# A minibinder against the helix and strand surface of YcnE

A binder for this site on the putative monooxygenase YcnE from Trichococcus faced a mixed chemical problem. It had to cover nonpolar side chains on the target's helices and an adjoining strand while accommodating the backbone groups, amides and charges among them, which are costly to withdraw from water without a partner. All structures and effects on binding described here were computed, and none was measured experimentally.

Target sequence: MIVINAEFNIMPEQKQQFLNEISELIQASKQEEGCLSYQLYEAITDENNFVMVEKWENPQAIELHNATSHLQNFAKKVPDYSRDAPKITVSFVKE

Starting 64-residue minibinder: RKNWSKEEVKEALKNNPEFLEDAESEEEREERIDLLASIFVVFGYMEGEDAEEAVKKFLKYAFQ

Modelled complex:
């Protein structure tokens, strides 16, 4: 199992469009084979800070996810919502 | 925006092998390298002087 945390720091004026578009990403990603979990969280103490917590069955599932049109299209738009690239943590969980 | 190739990122990852220490096979190491390079390319449009420096910044977040 692989756990991915993708942290986004969103410009306030772009927050609503970010939420609309990432909601579509979430819906599509949950339907992918090997997607065990795909959930977005907002920080209580920083309303412009979000983390996507993803759980994937194996690295191949993530590779396929990275190639999907819904992820590719979203990734291209991240600079429109944030000054920084997302902070991504990858954890390889041995069973 | 400066885009690093997946190949450039993979070479830089190999030069910083700490994230491979608990991999049990060469196949697992190659799989991890390919995965992290893919994530970096999709999301890690970072400005820097070279791919090595950009990868070091990425790994700082990825392996706490």
């Amino acid at each position: 199992m692989i756990v991915i945390n993708a942290e986004f720091n969103i410009m306030p004026e772009q927050k609503q469009q970010f939420l609309n578009e990432i909601s579509e990403l979430i819906q599509a990603s949950k339907q992918e084979e090997g997607c065990l979990s795909y959930q977005l969280y907002e920080a209580i103490t920083d309303e412009n800070n979000f983390v996507m917590v993803e759980k994937w069955e194996n690295p191949q599932a993530i590779e396929l996810h990275n190639a999907t049109s819904h992820l590719q299209n979203f990734a291209k738009k991240v600079p429109d919502y944030s000054r920084d690239a997302p902070k991504i943590t990858v954890s390889f969980v041995k069973e | 925006r400066k885009n690093w190739s997946k190949e450039e990122v993979k070479e830089a990852l190999k030069n910083n092998p700490e994230f491979l220490e608990d991999a049990e096979s060469e196949e697992e190491r190659e799989e991890r390298i390919d995965l992290l390079a893919s994530i970096f390319v999709v999301f890690g449009y970072m400005e820097g002087e070279d791919a090595e420096e950009a990868v070091k910044k990425f790994l700082k977040y990825a392996f706490q």

Each design was made from, and compared with, the best design up to that point, called the reference. Target residues are labelled as such; all others belong to the binder.

## Helix 2 against the target's helices and strand

The complex bearing p.Glu27Lys/p.Phe43Trp/p.Glu47Pro was predicted to be about as tight as the starting one, which remained the reference. Phe43, in helix 2, had rested against target Leu71, Ala75, Pro86 and Ile88. The larger tryptophan kept these partners and also reached target Phe8, Phe74 and Val78. Positions 27 and 47 had no persistent contact before or after, and Glu31 left target Pro59. The accompanying substitutions may have offset any benefit from the larger ring.

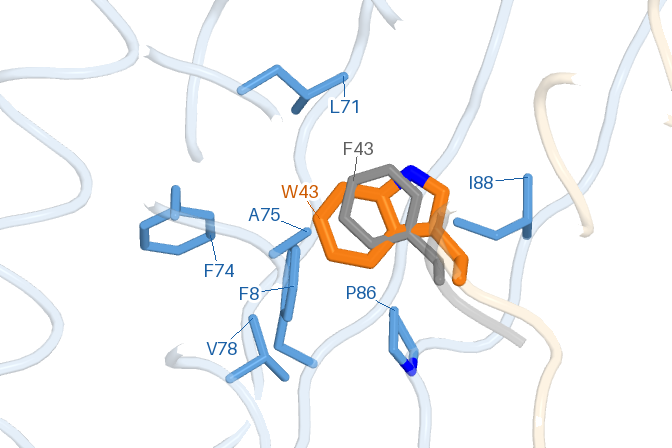
The p.Phe43Trp site, with the old side chain in gray, the new one in orange, and target residues including Phe8, Leu71, Phe74 and Ile88 in blue. Here and below, any dashes link polar atoms that lie close in one sampled model; the discussion ignores those that don't recur across predictions.

Predicted binding after p.Glu31Met/p.Arg32Phe/p.Ala62Asn was, tentatively, unchanged, and the reference stood. Met31 only grazed target Pro59 and Phe92, while Phe32 kept the arginine's contact with target Phe92 without placing a positive charge near target Lys94. In helix 3, position 62 traded a backbone hydrogen bond with target Val90 for a bond to the backbone of target Ile88. Other contacts along the strand both formed and broke, suggesting a rearrangement without net benefit.

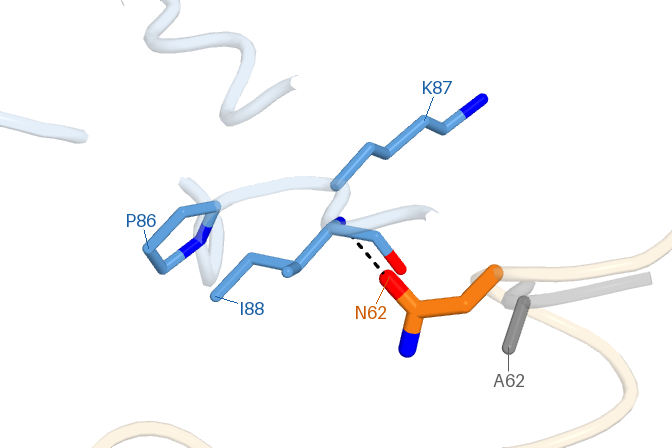
The p.Ala62Asn site beside target Pro86, Lys87 and Ile88, with the old binder superimposed on the new pose.

For p.Glu24Arg/p.Ile39Lys/p.Phe43Tyr/p.Phe63Leu, the prediction was that binding went down. The design could not be placed reliably, so only the old contacts offered clues. Glu24 had formed a salt bridge with target Lys94, which arginine would repel, and lysine put a charge where Ile39 had met target Ile88. Tyrosine added a hydroxyl to the nonpolar surroundings of position 43, and position 63 lost the ring that had touched target Phe92. Any of these could have contributed.

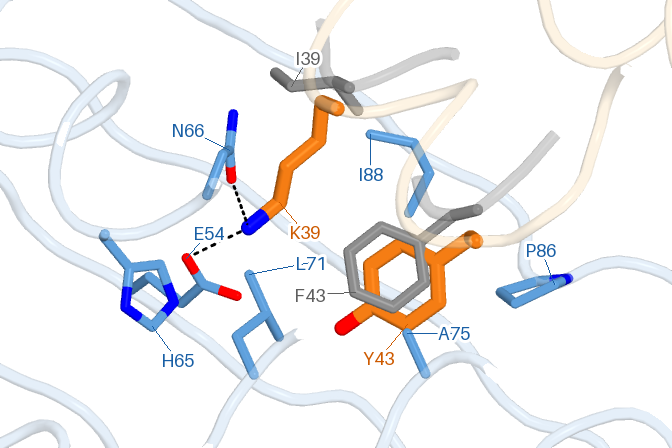
The p.Phe43Tyr and p.Ile39Lys sites with target residues including Glu54, Asn66, Leu71 and Ile88.

The computed outcome of p.Glu31Arg/p.Arg32Tyr/p.Phe43Leu for engagement of the target was a loss, with no dependable binding geometry. Glu31 and Arg32 had lain against target Pro59 and Phe92, respectively. Leucine kept position 43 nonpolar but offered less surface to target Leu71, Ala75, Pro86 and Ile88, a plausible cause that was not isolated.

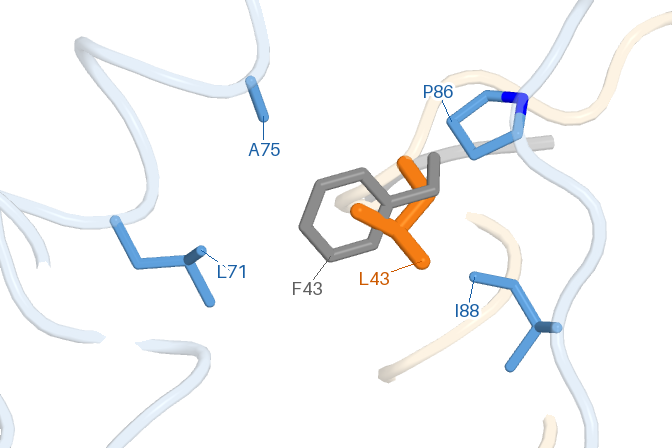
The p.Phe43Leu site among target Leu71, Ala75, Pro86 and Ile88.

The complex bearing p.Ala23Glu/p.Glu31Gln/p.Phe43Val was expected to be looser than with the reference, still the starting design. Its arrangement was uncertain. Ala23 had made no lasting contact, and glutamine preserved the size of Glu31 beside target Pro59. Suspicion therefore fell mainly on the short, branched valine, which probably could not span the space between target Leu71 and Ile88 as the ring had.

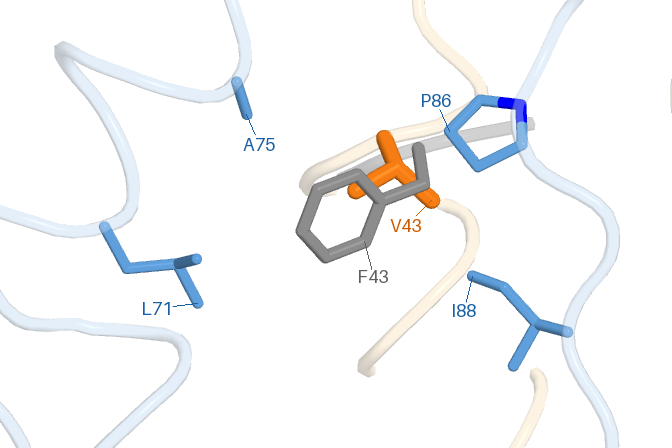
The p.Phe43Val site among target Leu71, Ala75, Pro86 and Ile88.

Modelled binding after p.Ser38Arg/p.Phe43Trp was tentatively improved, and this design became the reference. Ser38 had hydrogen-bonded to target Asn66, whereas the longer, positive arginine lay against target Glu63 and formed a salt bridge with it. Trp43 again extended to target Phe8, Phe74 and Val78, this time leaving target Pro86. The binder also shifted, bringing Arg1 to target Pro79 and the backbone of target Arg83, and Trp4 onto target Val78. Since tryptophan had brought no gain with different companions, the improvement could not be assigned to it alone.

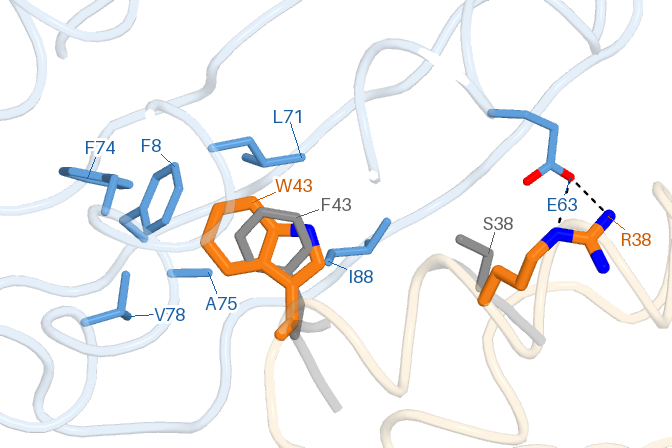
The p.Phe43Trp and p.Ser38Arg sites with target residues including Phe8, Glu63, Phe74 and Val78.

For p.Arg1Gln/p.Pro17Ala/p.Glu21Leu/p.Ile39Thr, the prediction was that binding went up, and all four substitutions were carried forward. Ile39 had touched target Ile62 and Ile88; threonine, also branched but bearing a hydroxyl, instead hydrogen-bonded to target Asn66. Gln1 gave up the arginine's contacts and only brushed target Lys76, while Glu8 gained a bond to the backbone of target Ala85. Positions 17 and 21 stayed off the interface, although alanine and leucine, both good helix formers, may have steadied helix 1.

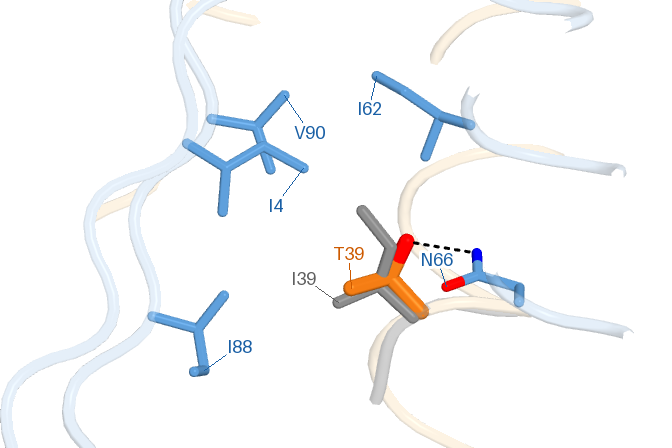
The p.Ile39Thr site with target Ile4, Ile62, Asn66, Ile88 and Val90.

## Helix 1 and the flank of helix 2

The computed outcome of p.Val9Ala/p.Asn15Asp/p.Phe19Tyr was an improvement in engagement, making this design the reference. Asn15 had scarcely reached target Thr89, whereas aspartate settled against target Lys87, where opposite charges may have helped even without a salt bridge. Tyr19 covered target Val90, Ser91 and Phe92 just as phenylalanine had, and position 9 stayed out of contact. Elsewhere, Glu31 returned to target Pro59.

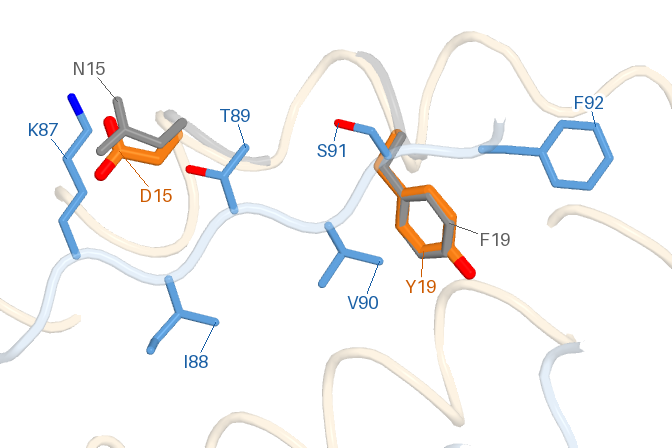
The p.Phe19Tyr and p.Asn15Asp sites along target residues Lys87 to Phe92.

The complex bearing p.Tyr19Phe/p.Glu31Pro/p.Arg38Gln/p.Val42Tyr was predicted to be looser than with the reference. Position 19 kept its partners, and Gln38 hydrogen-bonded to target Asn66 and the backbone of target Glu63, residues that Arg38 by then only skimmed. However, the bulky Tyr42 lost the valine's contact with target Leu71, and Pro31 lost target Pro59. Proline, lacking a backbone amide hydrogen, may also have disturbed helix 2. These costs apparently outweighed the added hydrogen bonds.

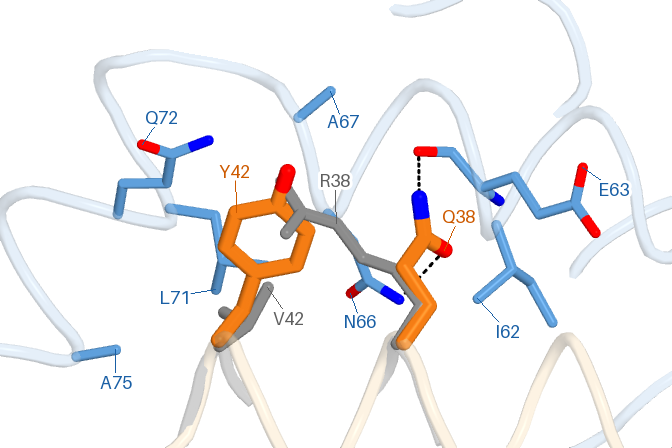
The p.Val42Tyr and p.Arg38Gln sites with target residues including Glu63, Asn66, Leu71 and Gln72.

## The binder's loops and their neighbouring helix contacts

Predicted binding after p.Trp4Gln/p.Thr39Ile/p.Tyr45Phe was tentatively reduced. Trp4, in the amino-terminal loop, had spread across target Val78, Pro79, Asp84, Ala85 and Pro86. The flexible, polar glutamine held none of them, and Asn3 also left target Pro79. Ile39 exchanged the hydrogen bond to target Asn66 for contact with target Ile62, while Phe45 lost the tyrosine's bond to the backbone of target Pro86. Removal of the broad indole ring was the most conspicuous change, though not the only candidate.

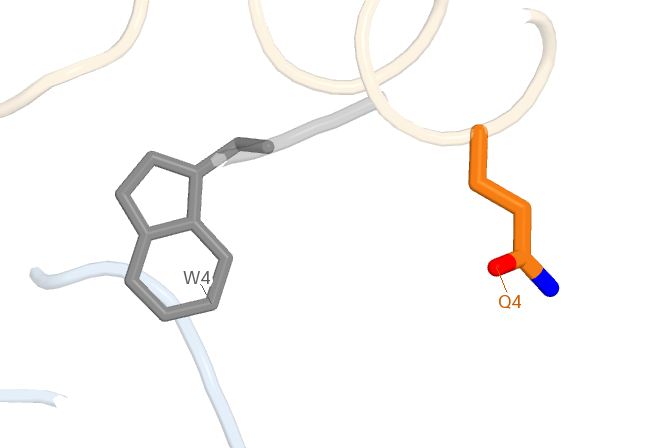
The p.Trp4Gln site, with the old binder superimposed on the new pose and no target residue near enough to be drawn.

For p.Trp4Val/p.Val42Thr, the prediction was that binding went down. Valine retained only a glancing contact with target Ala85, and Asn3 and Glu8 released target Pro79 and Ala85. Thr42 stayed against target Leu71 and hydrogen-bonded to target Gln72, but left target Asn66. Together with the preceding design, this suggested that position 4 needed breadth as well as nonpolar character.

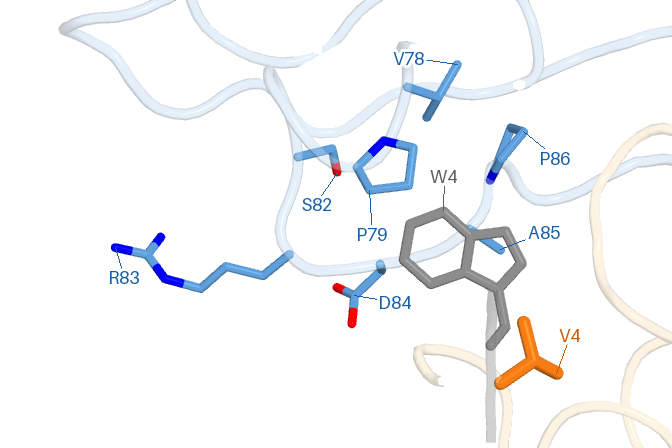
The p.Trp4Val site with target residues including Val78, Pro79, Ala85 and Pro86.

The modelled outcome of p.Leu35Ala/p.Arg38Glu for engagement was a loss. Leu35 had covered target Pro59, Ile62 and Glu63; alanine kept the first two and made a backbone hydrogen bond to target Asn66. Glu38 leaned on target Asn66 but placed a negative charge near target Glu63, and Asp15 parted from target Lys87. Repulsion and reduced nonpolar burial were both reasonable explanations.

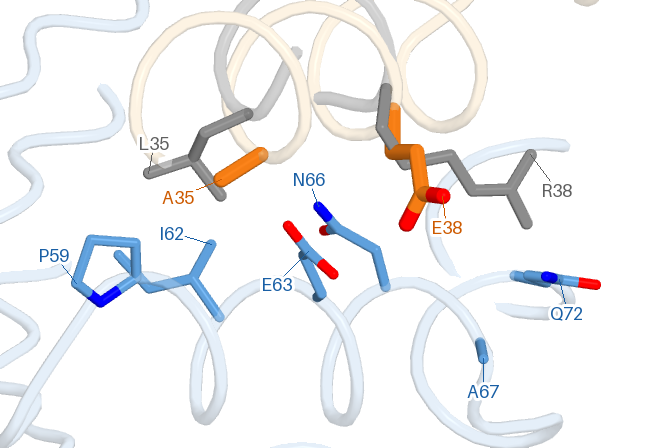
The p.Leu35Ala and p.Arg38Glu sites with target residues including Pro59, Ile62, Glu63 and Asn66.

The complex bearing p.Leu35Ile/p.Tyr45Gln was expected to be far looser than with the reference. Isoleucine kept all the partners of Leu35. Tyr45, in the loop after helix 2, had rested on target Ala85 and bonded to the backbone of target Pro86, but glutamine found no stable partner. Trp4 also lost target Val78 and Pro79, and Asn3 lost the latter, so the ring at position 45 may have helped seat the amino-terminal loop. A new salt bridge between Asp15 and target Lys87 did not compensate.

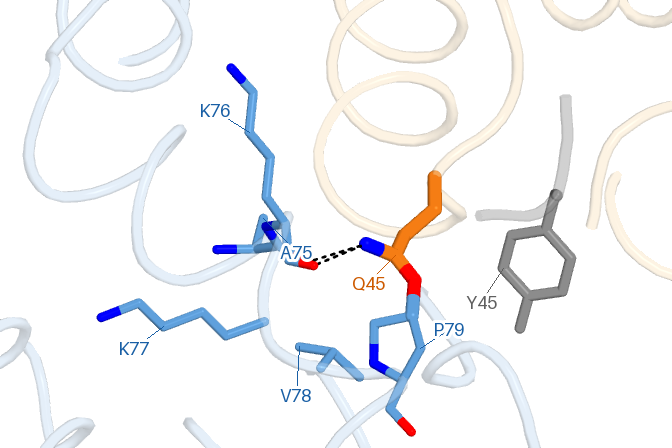
The p.Tyr45Gln site with target residues Ala75 to Pro79, the old binder superimposed on the new pose.

Computed binding after p.Asp15Asn/p.Arg32Trp/p.Val42Gln was, tentatively, much reduced, and no reliable complex emerged. The substitutions removed the negative charge beside target Lys87, put a bulky ring where Arg32 had met target Phe92, and replaced the compact valine that had fitted against target Asn66, Leu71 and Gln72. A longer, polar side chain may have suited that last space poorly, but the effects could not be separated.

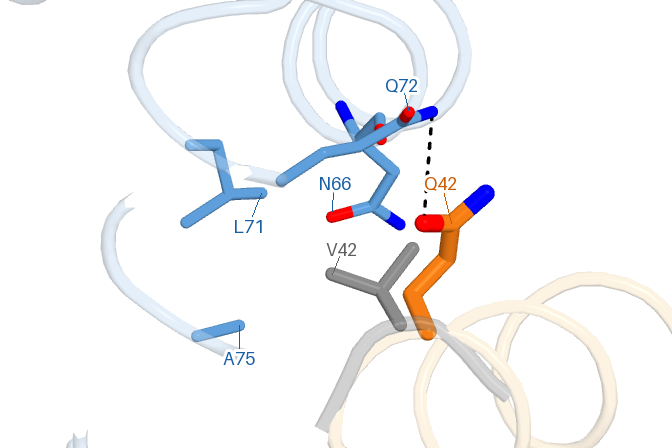
The p.Val42Gln site with target Asn66, Leu71, Gln72 and Ala75.

For p.Arg29Leu/p.Tyr45Phe/p.Leu59Ala, the prediction was that binding went up, and this design became the reference. Phe45 lay against target Ala85 and Pro86 without the tyrosine's hydrogen bond, suggesting that the ring mattered more than the hydroxyl. The earlier loss involving Phe45 thus more probably arose at position 4 or 39. Leu36 regained target Val90, while Leu35 left target Pro59. Positions 29 and 59 had no regular target partners, so contacts did not explain any part they played.

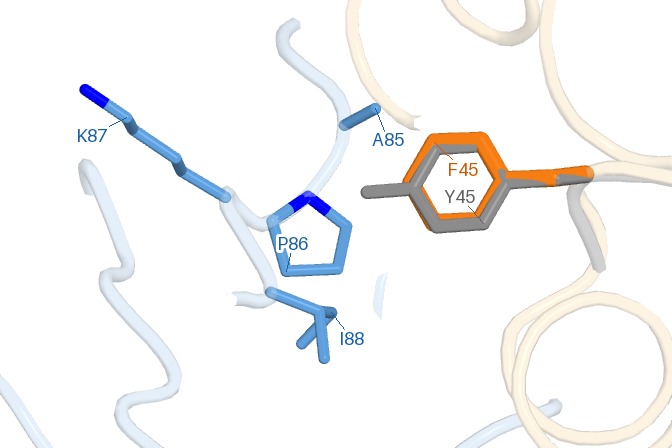
The p.Tyr45Phe site with target Ala85, Pro86, Lys87 and Ile88.

The predicted outcome of p.Gln1Met/p.Asn3Leu for engagement was no appreciable change, and neither substitution was kept. Met1 reached target Lys76 where glutamine had been free, but Leu3 lost the asparagine's contact with target Pro79. Making this terminus more nonpolar appeared merely to exchange one peripheral contact for another.

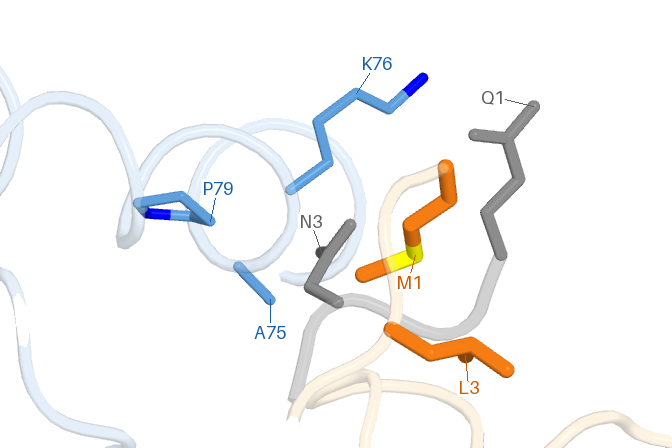
The p.Asn3Leu and p.Gln1Met sites with target Ala75, Lys76 and Pro79.

## The surface around target Asn66 and Leu71

The complex bearing p.Tyr19Phe/p.Glu24Lys/p.Glu31Ser/p.Val42Phe was modelled as far looser than with the reference. Phe19 preserved the strand contacts, but Lys24 forfeited the salt bridge to target Lys94, and Ser31 no longer reached target Pro59. Phe42 added target Gln72 and Ala75 to the valine's partners, yet Thr39 lost its bond to target Asn66, and Trp4 and Leu36 left target Val78 and Val90. The larger ring may have gained local contacts by displacing the rest of the binder.

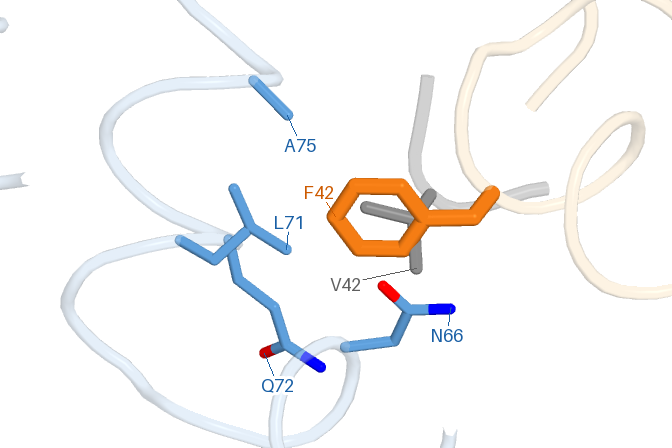
The p.Val42Phe site with target Asn66, Leu71, Gln72 and Ala75.

Predicted binding after p.Asn16Ile/p.Val42Leu/p.Trp43Val was, tentatively, greatly reduced, and the binder's placement was unresolved. Asn16 had hydrogen-bonded to the backbone of target Ile88 and Val90, which an isoleucine side chain cannot do. Valine probably left much of the Trp43 pocket empty, and leucine added bulk where Val42 had met target Asn66 and Leu71. Each was a credible contributor, and none was retained.

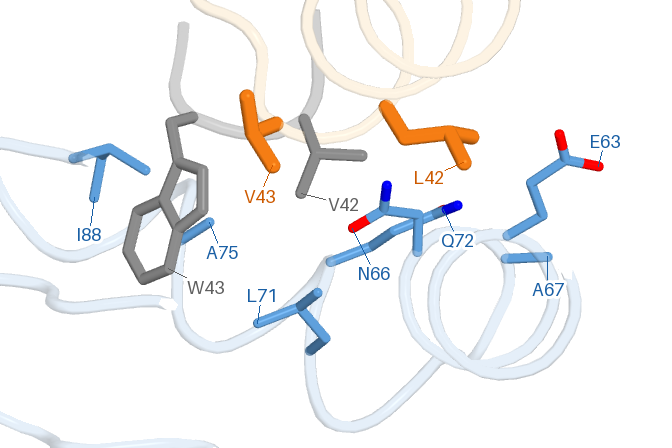
The p.Trp43Val and p.Val42Leu sites with target residues including Asn66, Leu71, Ala75 and Ile88, the variant superimposed on the reference pose.

## The interface as a whole

The best design overall was the reference established by p.Arg29Leu/p.Tyr45Phe/p.Leu59Ala, which was predicted to bind far better than the start, through a confidently modelled interface. It also carried p.Ser38Arg/p.Phe43Trp, p.Arg1Gln/p.Pro17Ala/p.Glu21Leu/p.Ile39Thr and p.Val9Ala/p.Asn15Asp/p.Phe19Tyr.

Final sequence: QKNWSKEEAKEALKDNAEYLLDAESEEELEERIDLLARTFVVWGFMEGEDAEEAVKKFAKYAFQ

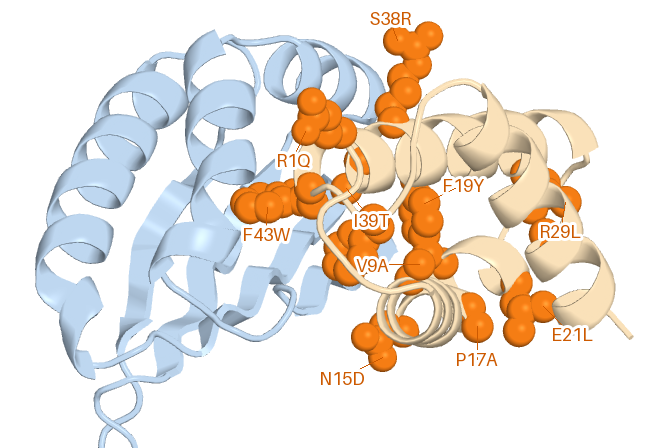
The whole final complex, with the target in pale blue, the binder in pale orange, and side chains that differ from the start as orange spheres.

Because substitutions always came in groups, the preferences of single positions remained inferences. The predictions favored broad aromatic side chains on the target's nonpolar surfaces: Trp43 in the pocket of target Phe8, Leu71, Phe74, Ala75, Val78 and Ile88; Trp4 across target Val78, Pro79 and Asp84 to Pro86; a ring at position 45 beside target Ala85 and Pro86; and a ring at position 19 over target Val90 to Phe92. Alongside these, they favored a compact Val42 against target Asn66 and Leu71, with Leu35 and Leu36 covering target Ile62 and Val90.

Among polar groups, the favored designs paired Asn16 with the target's strand backbone, Thr39 with target Asn66, and the acidic Asp15 and Glu24 with target Lys87 and Lys94. Arg38 was retained, although its salt bridge did not persist. The predictions went against designs with smaller side chains at positions 4 or 43, no ring at 45, a larger or polar residue at 42, proline at 31, lysine at 39, or charges at 24 and 38 matching those of target Lys94 and Glu63.